The surface this antibody covered on mitochondrial glutaredoxin-2 was a patch of helices and loops, with exposed nonpolar side chains, backbone groups open to hydrogen bonding, and charges around the rim.

The target sequence was: MGGTVSDEVKLMVKNEIESHKVMVFSKTTCPYCVMAKNALKDAGVPYEVMELDQRSDGGQIQQVLQDITGASTVPRVFINGKCIGGGTETKAMQKNGQLLKLFQA

The starting Fv was: VH: EVKLVESGGDLVKPGGSLKLSCAASGFTSDDDFLSWVRQTPDKRLEWVATIIQSDGSTYYPDSVKGRFTISRDNAKNTLYLQMSSLKSEDTAMYYCARLEYTPDELTNYWGQGTTVTVSS VL: DIELTQSPSSLTVTAGEKVTMSCKSSQSLEADGDDIKALTWYQQKPGQPPKLLIYWGDKRASGVPDRFTGSGSGRDFTLTISSVQAEDLAVYYCQNDLEVFQTFGAGTKLELK

Co-folded model of the target and the binder:
């Protein structure tokens, strides 16, 4: 985790969450991130993704996610600006049909 | 039932090449991770390669990067490990493994292994 | 890389005894919103491949007897066998599953007196 988070990073993260119907904060090497992305794909739900392991500010972004959601881990999945959880939550919602319903709401 | 069977282990000289196969039963899920893990003579376990089923991305530790290539043939349900520039420290029992993630559980299947010996 | 340190390296016990072994991680293994402890335990009997024993820190894999208990969080994890049976003689390995880059502990060998 990085130190003090810049106002620019805070604003950028909030803008990404608000400007995309489905936003996924992810790392390419994370199995639970793979699960989340596959669940969205299998449900036919388009999503935007930010791969934090490919960014220099990834640690700051995780700190902002901690402040917003209470968890700094990836994945963090947002639908309509609300965090729905991580990979296991997203997959469970895909299996019970709730994921597509949240997207369509 | 999931079953994994490795083959292709052999005695090879340093600098040599060898291709391992792992025959798998059934289709894998997009969430699956398919891996090769080796066990050296001192009984240490060492991961050597992973391919992600959903997008075919591959990952290697520095110890084998550039020398080993993991691949799969989904039509044949077969995982491969192409090894080149083999060194004595590559001597091990090589296992293929299938890691399945679900929201409620993690399941991990291992084959019986195939032995690779690198010796002059 | 995440380093896993297992202790002790070996244990010799009498059947029926309680056994505890440790796996310590160089980094926290909390995952997926802190709902997952990304640590796996394997049992390997002589001449066999590793077999999944405990996943997500404290979940028993299918068919694993109740005498096996995984516990711990963060960086510190424990495997406990409440009453050792002869069939439990094996080497026990921990593994991180936080990332695709897998690492394993060196193992704890369990032997019967």
């Amino acid at each position: 985790m990085g130190g003090t988070v810049s106002d620019e990073v805070k604003l950028m993260v909030k803008n990404e969450i608000e400007s995309h119907k489905v936003m996924v904060f992810s790392k390419t090497t994370c199995p639970y991130c793979v699960m989340a992305k596959n669940a969205l794909k299998d449900a036919g739900v388009p999503y935007e993704v930010m791969e934090l392991d490919q960014r220099s500010d990834g640690g700051q972004i995780q700190q902002v996610l901690q402040d917003i959601t209470g968890a700094s881990t990836v994945p963090r999945v947002f639908i309509n600006g609300k965090c729905i959880g991580g990979g296991t939550e997203t997959k469970a919602m895909q299996k019970n049909g709730q994921l597509l319903k949240l997207f369509q709401a | 039932e999931v079953k994994l069977v490795e083959s292709g282990g052999d005695l090879v000289k340093p600098g040599g090449s060898l291709k391992l196969s792992c025959a798998a039963s059934g289709f894998t899920s997009d969430d699956d991770f398919l891996s090769w893990v080796r066990q050296t003579p001192d009984k240490r376990l060492e991961w050597v390669a992973t391919i992600i089923q959903s997008d075919g991305s591959t990952y290697y530790p520095d110890s084998v990067k550039g020398r080993f290539t993991i691949s799969r043939d989904n039509a044949k349900n077969t995982l491969y490990l192409q090894m080149s520039s083999l060194k004595s420290e590559d001597t091990a029992m090589y296992y293929c493994a299938r890691l399945e993630y679900t929201p409620d559980e993690l399941t991990n299947y291992w084959g019986q292994g195939t032995t690779v010996t690198v010796s002059s | 890389d995440i380093e896993l340190t297992q202790s002790p390296s070996s244990l010799t016990v009498t059947a029926g005894e309680k056994v505890t072994m440790s796996c310590k991680s160089s980094q926290s293994l909390e995952a997926d919103g802190d709902d997952i402890k990304a640590l796996t335990w394997y049992q390997q009997k002589p001449g066999q491949p590793p077999k999944l024993l405990i996943y997500w820190g404290d979940k028993r894999a299918s068919g694993v007897p109740d005498r096996f208990t995984g516990s711990g969080s963060g960086r510190d994890f424990t495997l406990t066998i409440s009453s050792v049976q002869a069939e439990d003689l094996a080497v026990y390995y921990c593994q991180n599953d936080l990332e695709v880059f897998q690492t394993f502990g060196a193992g704890t060998k369990l032997e019967l007196k």

All structures and outcomes here were predicted by a model, and none was verified by experiment. Each chain is numbered sequentially, without an antibody numbering scheme. Binder residues carry HC or LC, for heavy or light chain, and unmarked residues belong to the target.

We began with LC D32S/D35K, in CDR-L1, and the variant was predicted to be a weaker binder than the starting design. LC Asp32 had rested against Tyr32 and Gly86, hydrogen bonding to the backbone of Gly87 and Thr88 and to the Thr88 side chain. Serine kept only the Gly87 bond. LC Lys35 removed a negative charge near Glu89 but hardly reached it, so the lost bonds seemed the likelier cause.

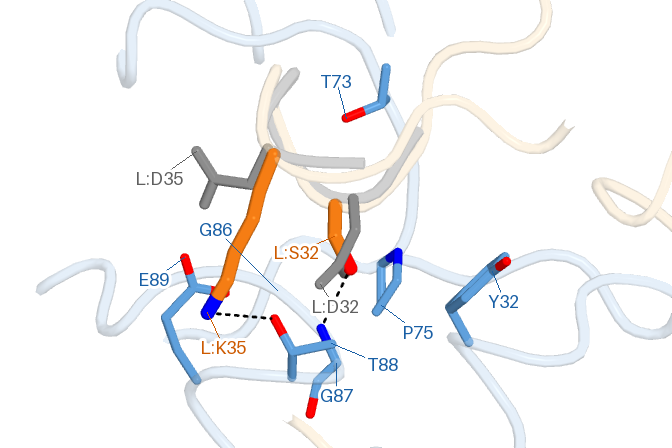
LC D32S/D35K near Gly87, Thr88 and Glu89, with old side chains gray, new ones orange and target residues blue. Only one of the repeated predictions is pictured each time, with dashes for its possible hydrogen bonds; the text follows the consensus of the predictions, so the two can differ.

The next step, LC D32Q/D97S, probably impaired binding severely. Glutamine lengthened the bonding side chain and removed its charge, while serine replaced a CDR-L3 aspartate that only grazed Pro31 and Tyr32. The model found no reliable placement for this variant, leaving no new contacts to interpret.

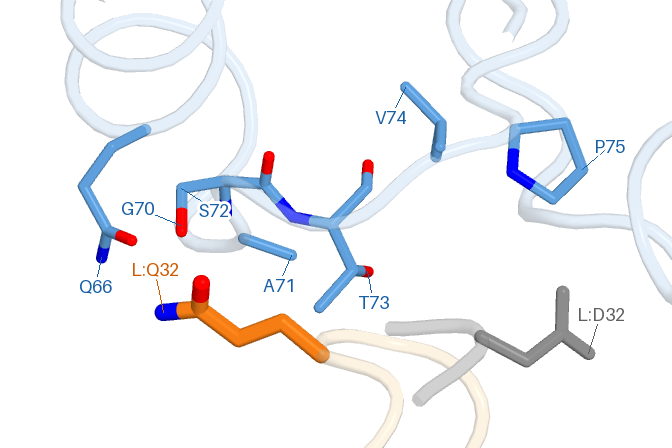
LC D32Q laid onto the earlier pose, near Ser72, Thr73 and Val74.

In the LC E30L/F101Y variant, the modelled bond with the target was stronger than in the starting design. Neither position changed partners: LC Leu30 still brushed Thr73, and LC Tyr101 lay against Thr29. Elsewhere, LC Asp32 gained a backbone hydrogen bond with Val74, LC Asp34 met Ala71, and HC Asp31 met Met35. CDR-L1 may have settled more snugly, though neither substitution could be credited alone. We carried both forward.

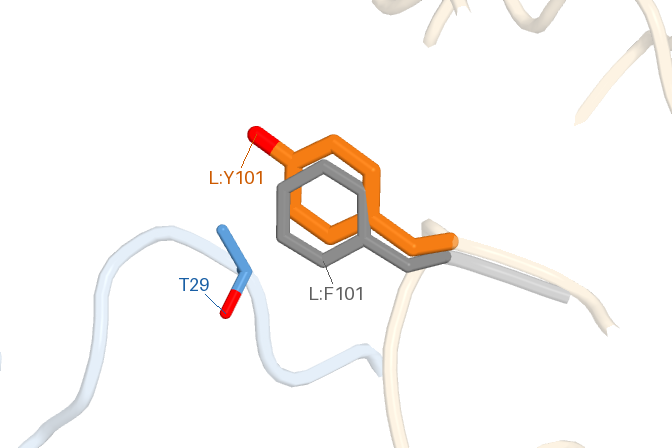
LC F101Y beside Thr29.

Under LC D32V, the predicted affinity moved sharply downward from that of the best design so far. Valine lost all the aspartate's hydrogen bonds and merely skimmed Thr73. This single substitution suggested why aspartate suited the site: backbone NH groups at the start of a helix, as at Gly87 and Thr88, welcome a carboxylate, and valine's side chain cannot accept their bonds.

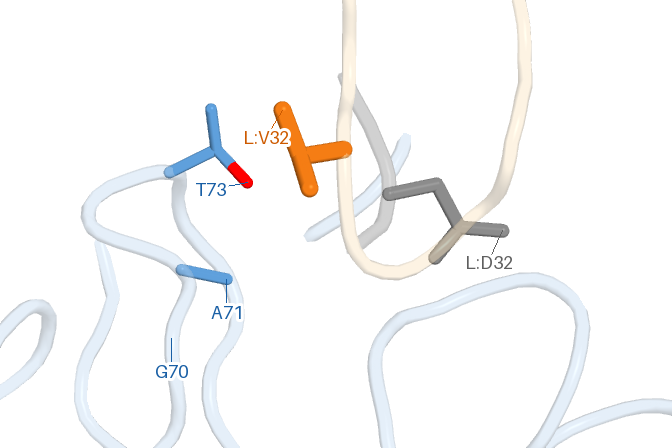
LC D32V near Gly70, Ala71 and Thr73, with the old binder laid onto the new pose.

For HC Y101F with LC L98M, the affinity was estimated to be lower than that of the best design so far. In CDR-H3, phenylalanine covered Pro31, Tyr32 and Met35 just as tyrosine had, and LC Met98 remained marginal, near Cys30 and Pro31. The Val74 bond and the contact with Ala71 disappeared, as did that of HC Pro103 with Thr88, but the local contacts did not explain why.

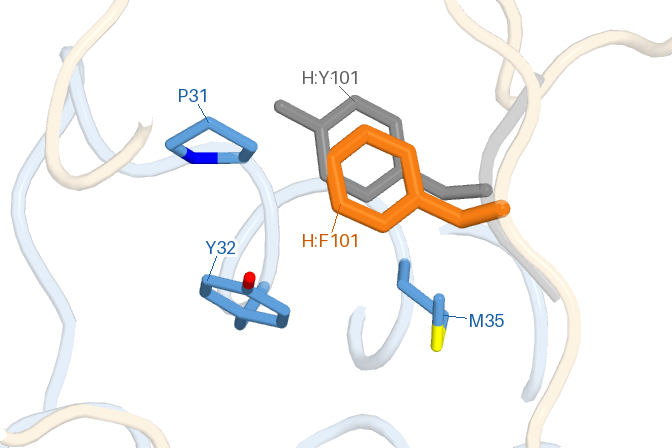
HC Y101F against Pro31, Tyr32 and Met35.

With LC G33Y, the design was predicted to be a far weaker binder. Glycine had hydrogen bonded to Thr73 through its backbone. Tyrosine reached Thr69, Ala71, Arg76, Cys83, Gly85 and Glu89, but the Thr73 bonds went, along with the neighboring bond to Val74. The ring apparently gained its contacts by disturbing a closely fitted loop.

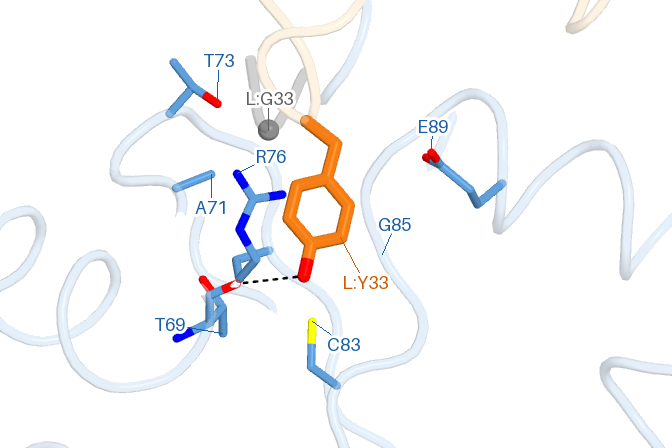
LC G33Y among Thr69, Thr73, Arg76, Cys83 and Glu89.

LC L30M/D32L probably impaired binding greatly. LC Met30 stayed at the fringe of Thr73, like the leucine before it. LC Leu32 still touched Tyr32 but lost the bonds to Val74, Gly87 and Thr88. Although leucine is close to aspartate in shape, shape alone did not seem enough here.

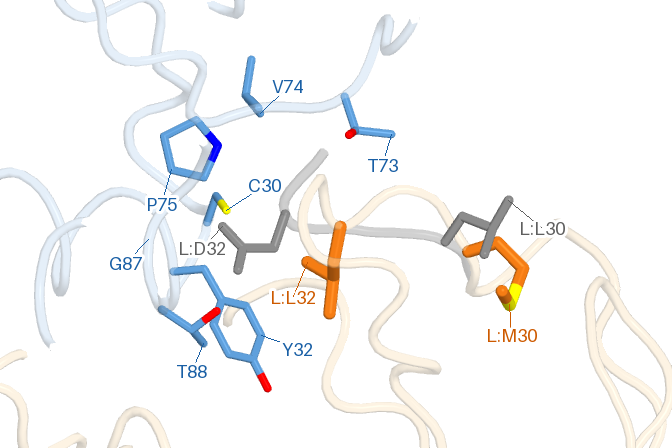
LC L30M/D32L near Tyr32, Thr73, Gly87 and Thr88.

In the LC A31R/E99R variant, the bond with the target was predicted to be much weaker. LC Ala31 had sat against Tyr32, and LC Glu99 against Thr29. Long, positive arginines might have crowded either site, but the model gave no trustworthy pose in which to check.

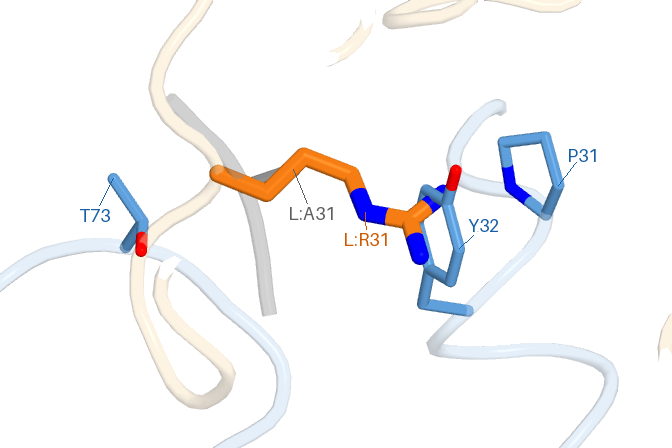
LC A31R laid onto the earlier pose, near Pro31, Tyr32 and Thr73.

Under HC S54N/Y101N, the computed affinity hardly moved. HC Asn54, in CDR-H2, turned a glancing contact with Asn38 into a hydrogen bond. HC Asn101 gave up Pro31, stayed against Tyr32 and Met35, and hydrogen bonded to Tyr32. New polar contacts may have offset the missing ring. We kept the best design so far.

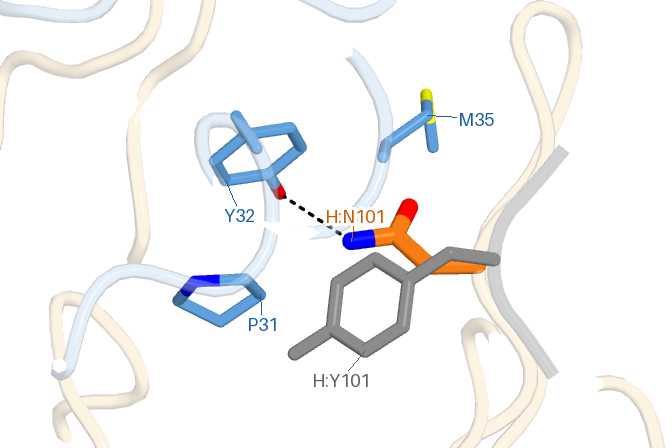
HC Y101N beside Pro31, Tyr32 and Met35.

For LC D35K alone, the affinity was estimated to be higher than that of the best design so far. Aspartate had faced the like charge of Glu89, whereas lysine formed a salt bridge with it and a hydrogen bond to Thr88. Repulsion had apparently become attraction, which further implicated LC D32S in the first step. We carried the lysine forward.

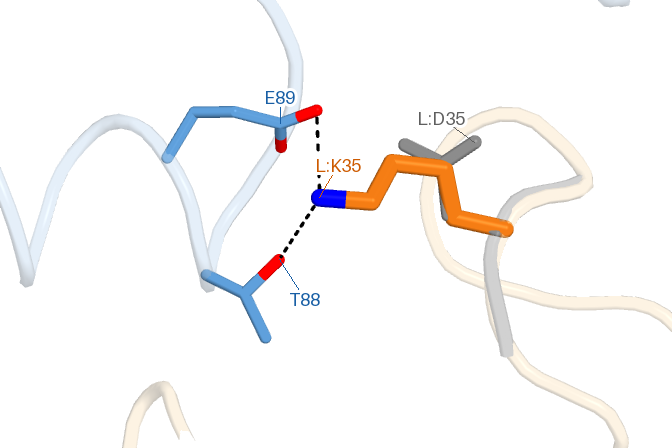
LC D35K beside Thr88 and Glu89.

As a variant of this design, LC D32S/D34S was predicted to be a much weaker binder. LC Ser32 held on to Tyr32, Val74 and Gly87 but lost Gly86 and Thr88. LC Ser34 kept its backbone bond to Thr73, losing the side-chain bond and the contact with Ala71. The serines were presumably too short to span the same partners.

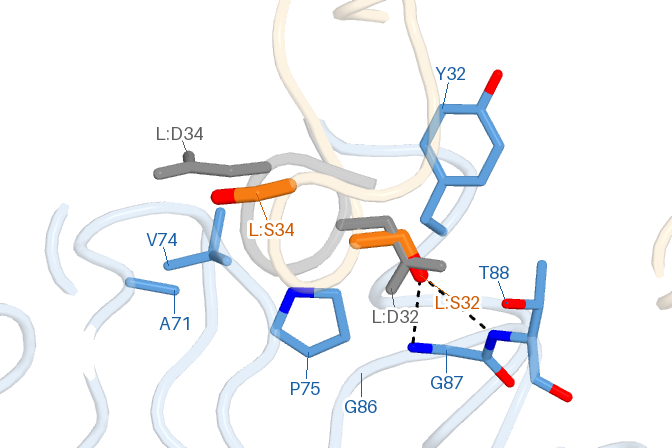
LC D32S/D34S near Ala71, Val74, Gly87 and Thr88.

HC F33P with LC L30F probably impaired binding. HC Phe33, in CDR-H1, had covered Pro31 and Val34, while proline made no lasting contact, and nearby HC Asp30 lost its bond to Asn38. LC Phe30 remained peripheral to Thr73. Uncovering the nonpolar patch was a plausible cause.

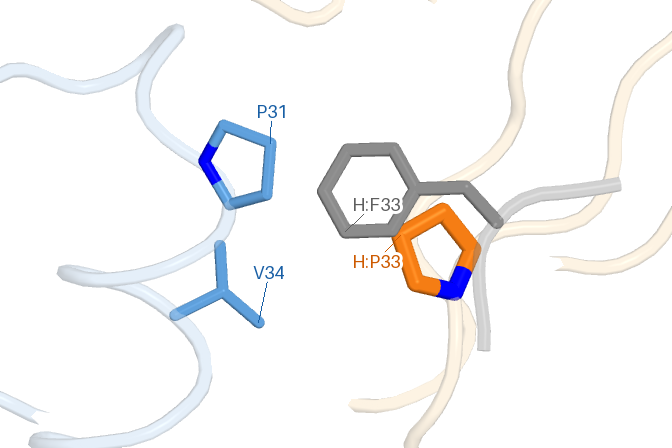
HC F33P beside Pro31 and Val34.

In the variant pairing HC L99Y with LC L98V, the modelled bond with the target was stronger than in the best design so far. HC Tyr99, like leucine, had no stable contact, and LC Val98 still only skirted Cys30 and Pro31. LC Glu99 gained a hydrogen bond to Thr29, while LC Gly33 lost one to Thr73. The contacts did not explain the gain, which may have come from how the loops were supported. We carried both substitutions forward.

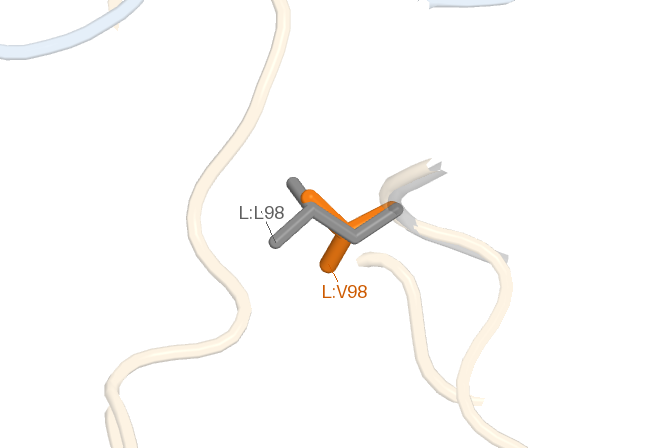
LC L98V, with no target residue close enough to draw.

Under LC K35H/E99H, the predicted affinity stayed about level. LC Lys35 by then simply rested against Glu89, and histidine hydrogen bonded to both Thr88 and Glu89. LC His99 stayed against Thr29 but lost the glutamate's hydrogen bond. Gain and loss may have balanced, and we kept neither substitution.

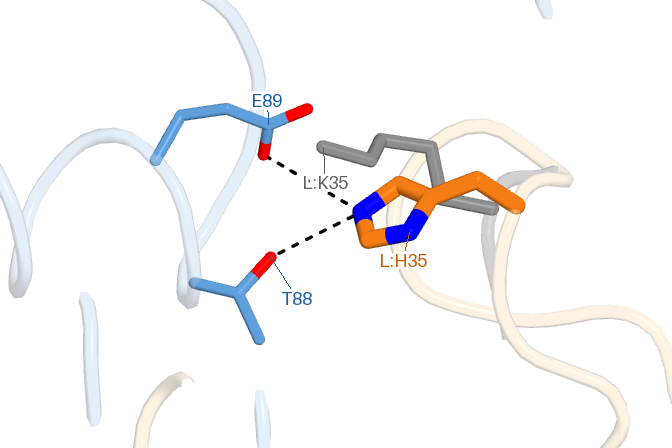
LC K35H beside Thr88 and Glu89.

For HC F33Y with LC D97A, the affinity was estimated to be lower than that of the best design so far. HC Tyr33 kept Pro31 but lost Val34, perhaps because its hydroxyl shifted the ring. LC Ala97 made only faint contacts, much as aspartate had, and LC Glu99 no longer lay snugly against Thr29. Either substitution could have contributed.

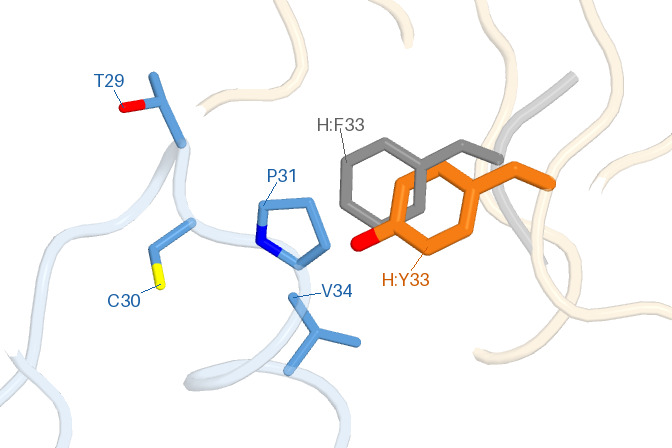
HC F33Y near Thr29, Cys30, Pro31 and Val34.

The best design overall therefore combined HC L99Y with LC E30L/D35K/L98V/F101Y. It was predicted to bind far better than the start, with a confidently modelled interface.

Its sequence was: VH: EVKLVESGGDLVKPGGSLKLSCAASGFTSDDDFLSWVRQTPDKRLEWVATIIQSDGSTYYPDSVKGRFTISRDNAKNTLYLQMSSLKSEDTAMYYCARYEYTPDELTNYWGQGTTVTVSS VL: DIELTQSPSSLTVTAGEKVTMSCKSSQSLLADGDKIKALTWYQQKPGQPPKLLIYWGDKRASGVPDRFTGSGSGRDFTLTISSVQAEDLAVYYCQNDVEVYQTFGAGTKLELK

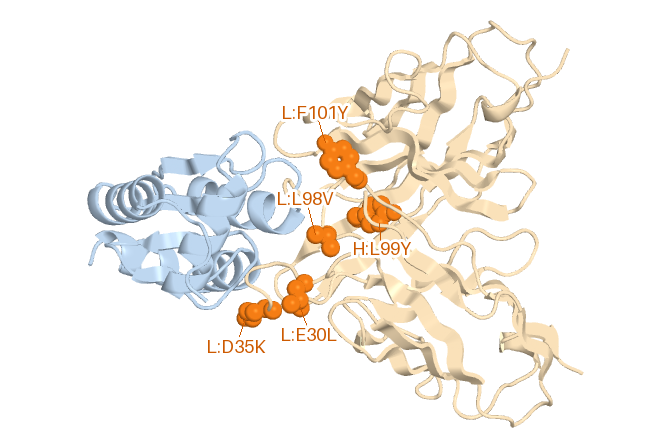
The final complex, with the target pale blue, the binder pale orange and side chains that differ from the start as orange spheres.

What, then, did this target want? The predictions most clearly favored a closely fitted CDR-L1: LC Asp32 bonding to Gly87 and Thr88, LC Gly33 leaving room at Thr73, and probably LC Asp34 alongside. Facing Glu89, they favored lysine over aspartate at LC 35, with histidine tolerated in a paired substitution.

They also favored HC Phe33 over Pro31 and Val34, and a small LC Ala31 against Tyr32, though both rested on paired substitutions. HC Tyr101 covered Pro31 and Tyr32, but asparagine was tolerated there alongside HC Asn54. CDR-L3 held Thr29, while HC Asp31 and HC Pro103 engaged Lys91 throughout the start and final designs, without being tested themselves.

The predictions argued against replacing LC Asp32, adding bulk at LC 33, or placing arginines at LC 31 and LC 99 together. They favored preserving the central hydrogen bonds while varying the charges at the rim and the residues around the contact loops.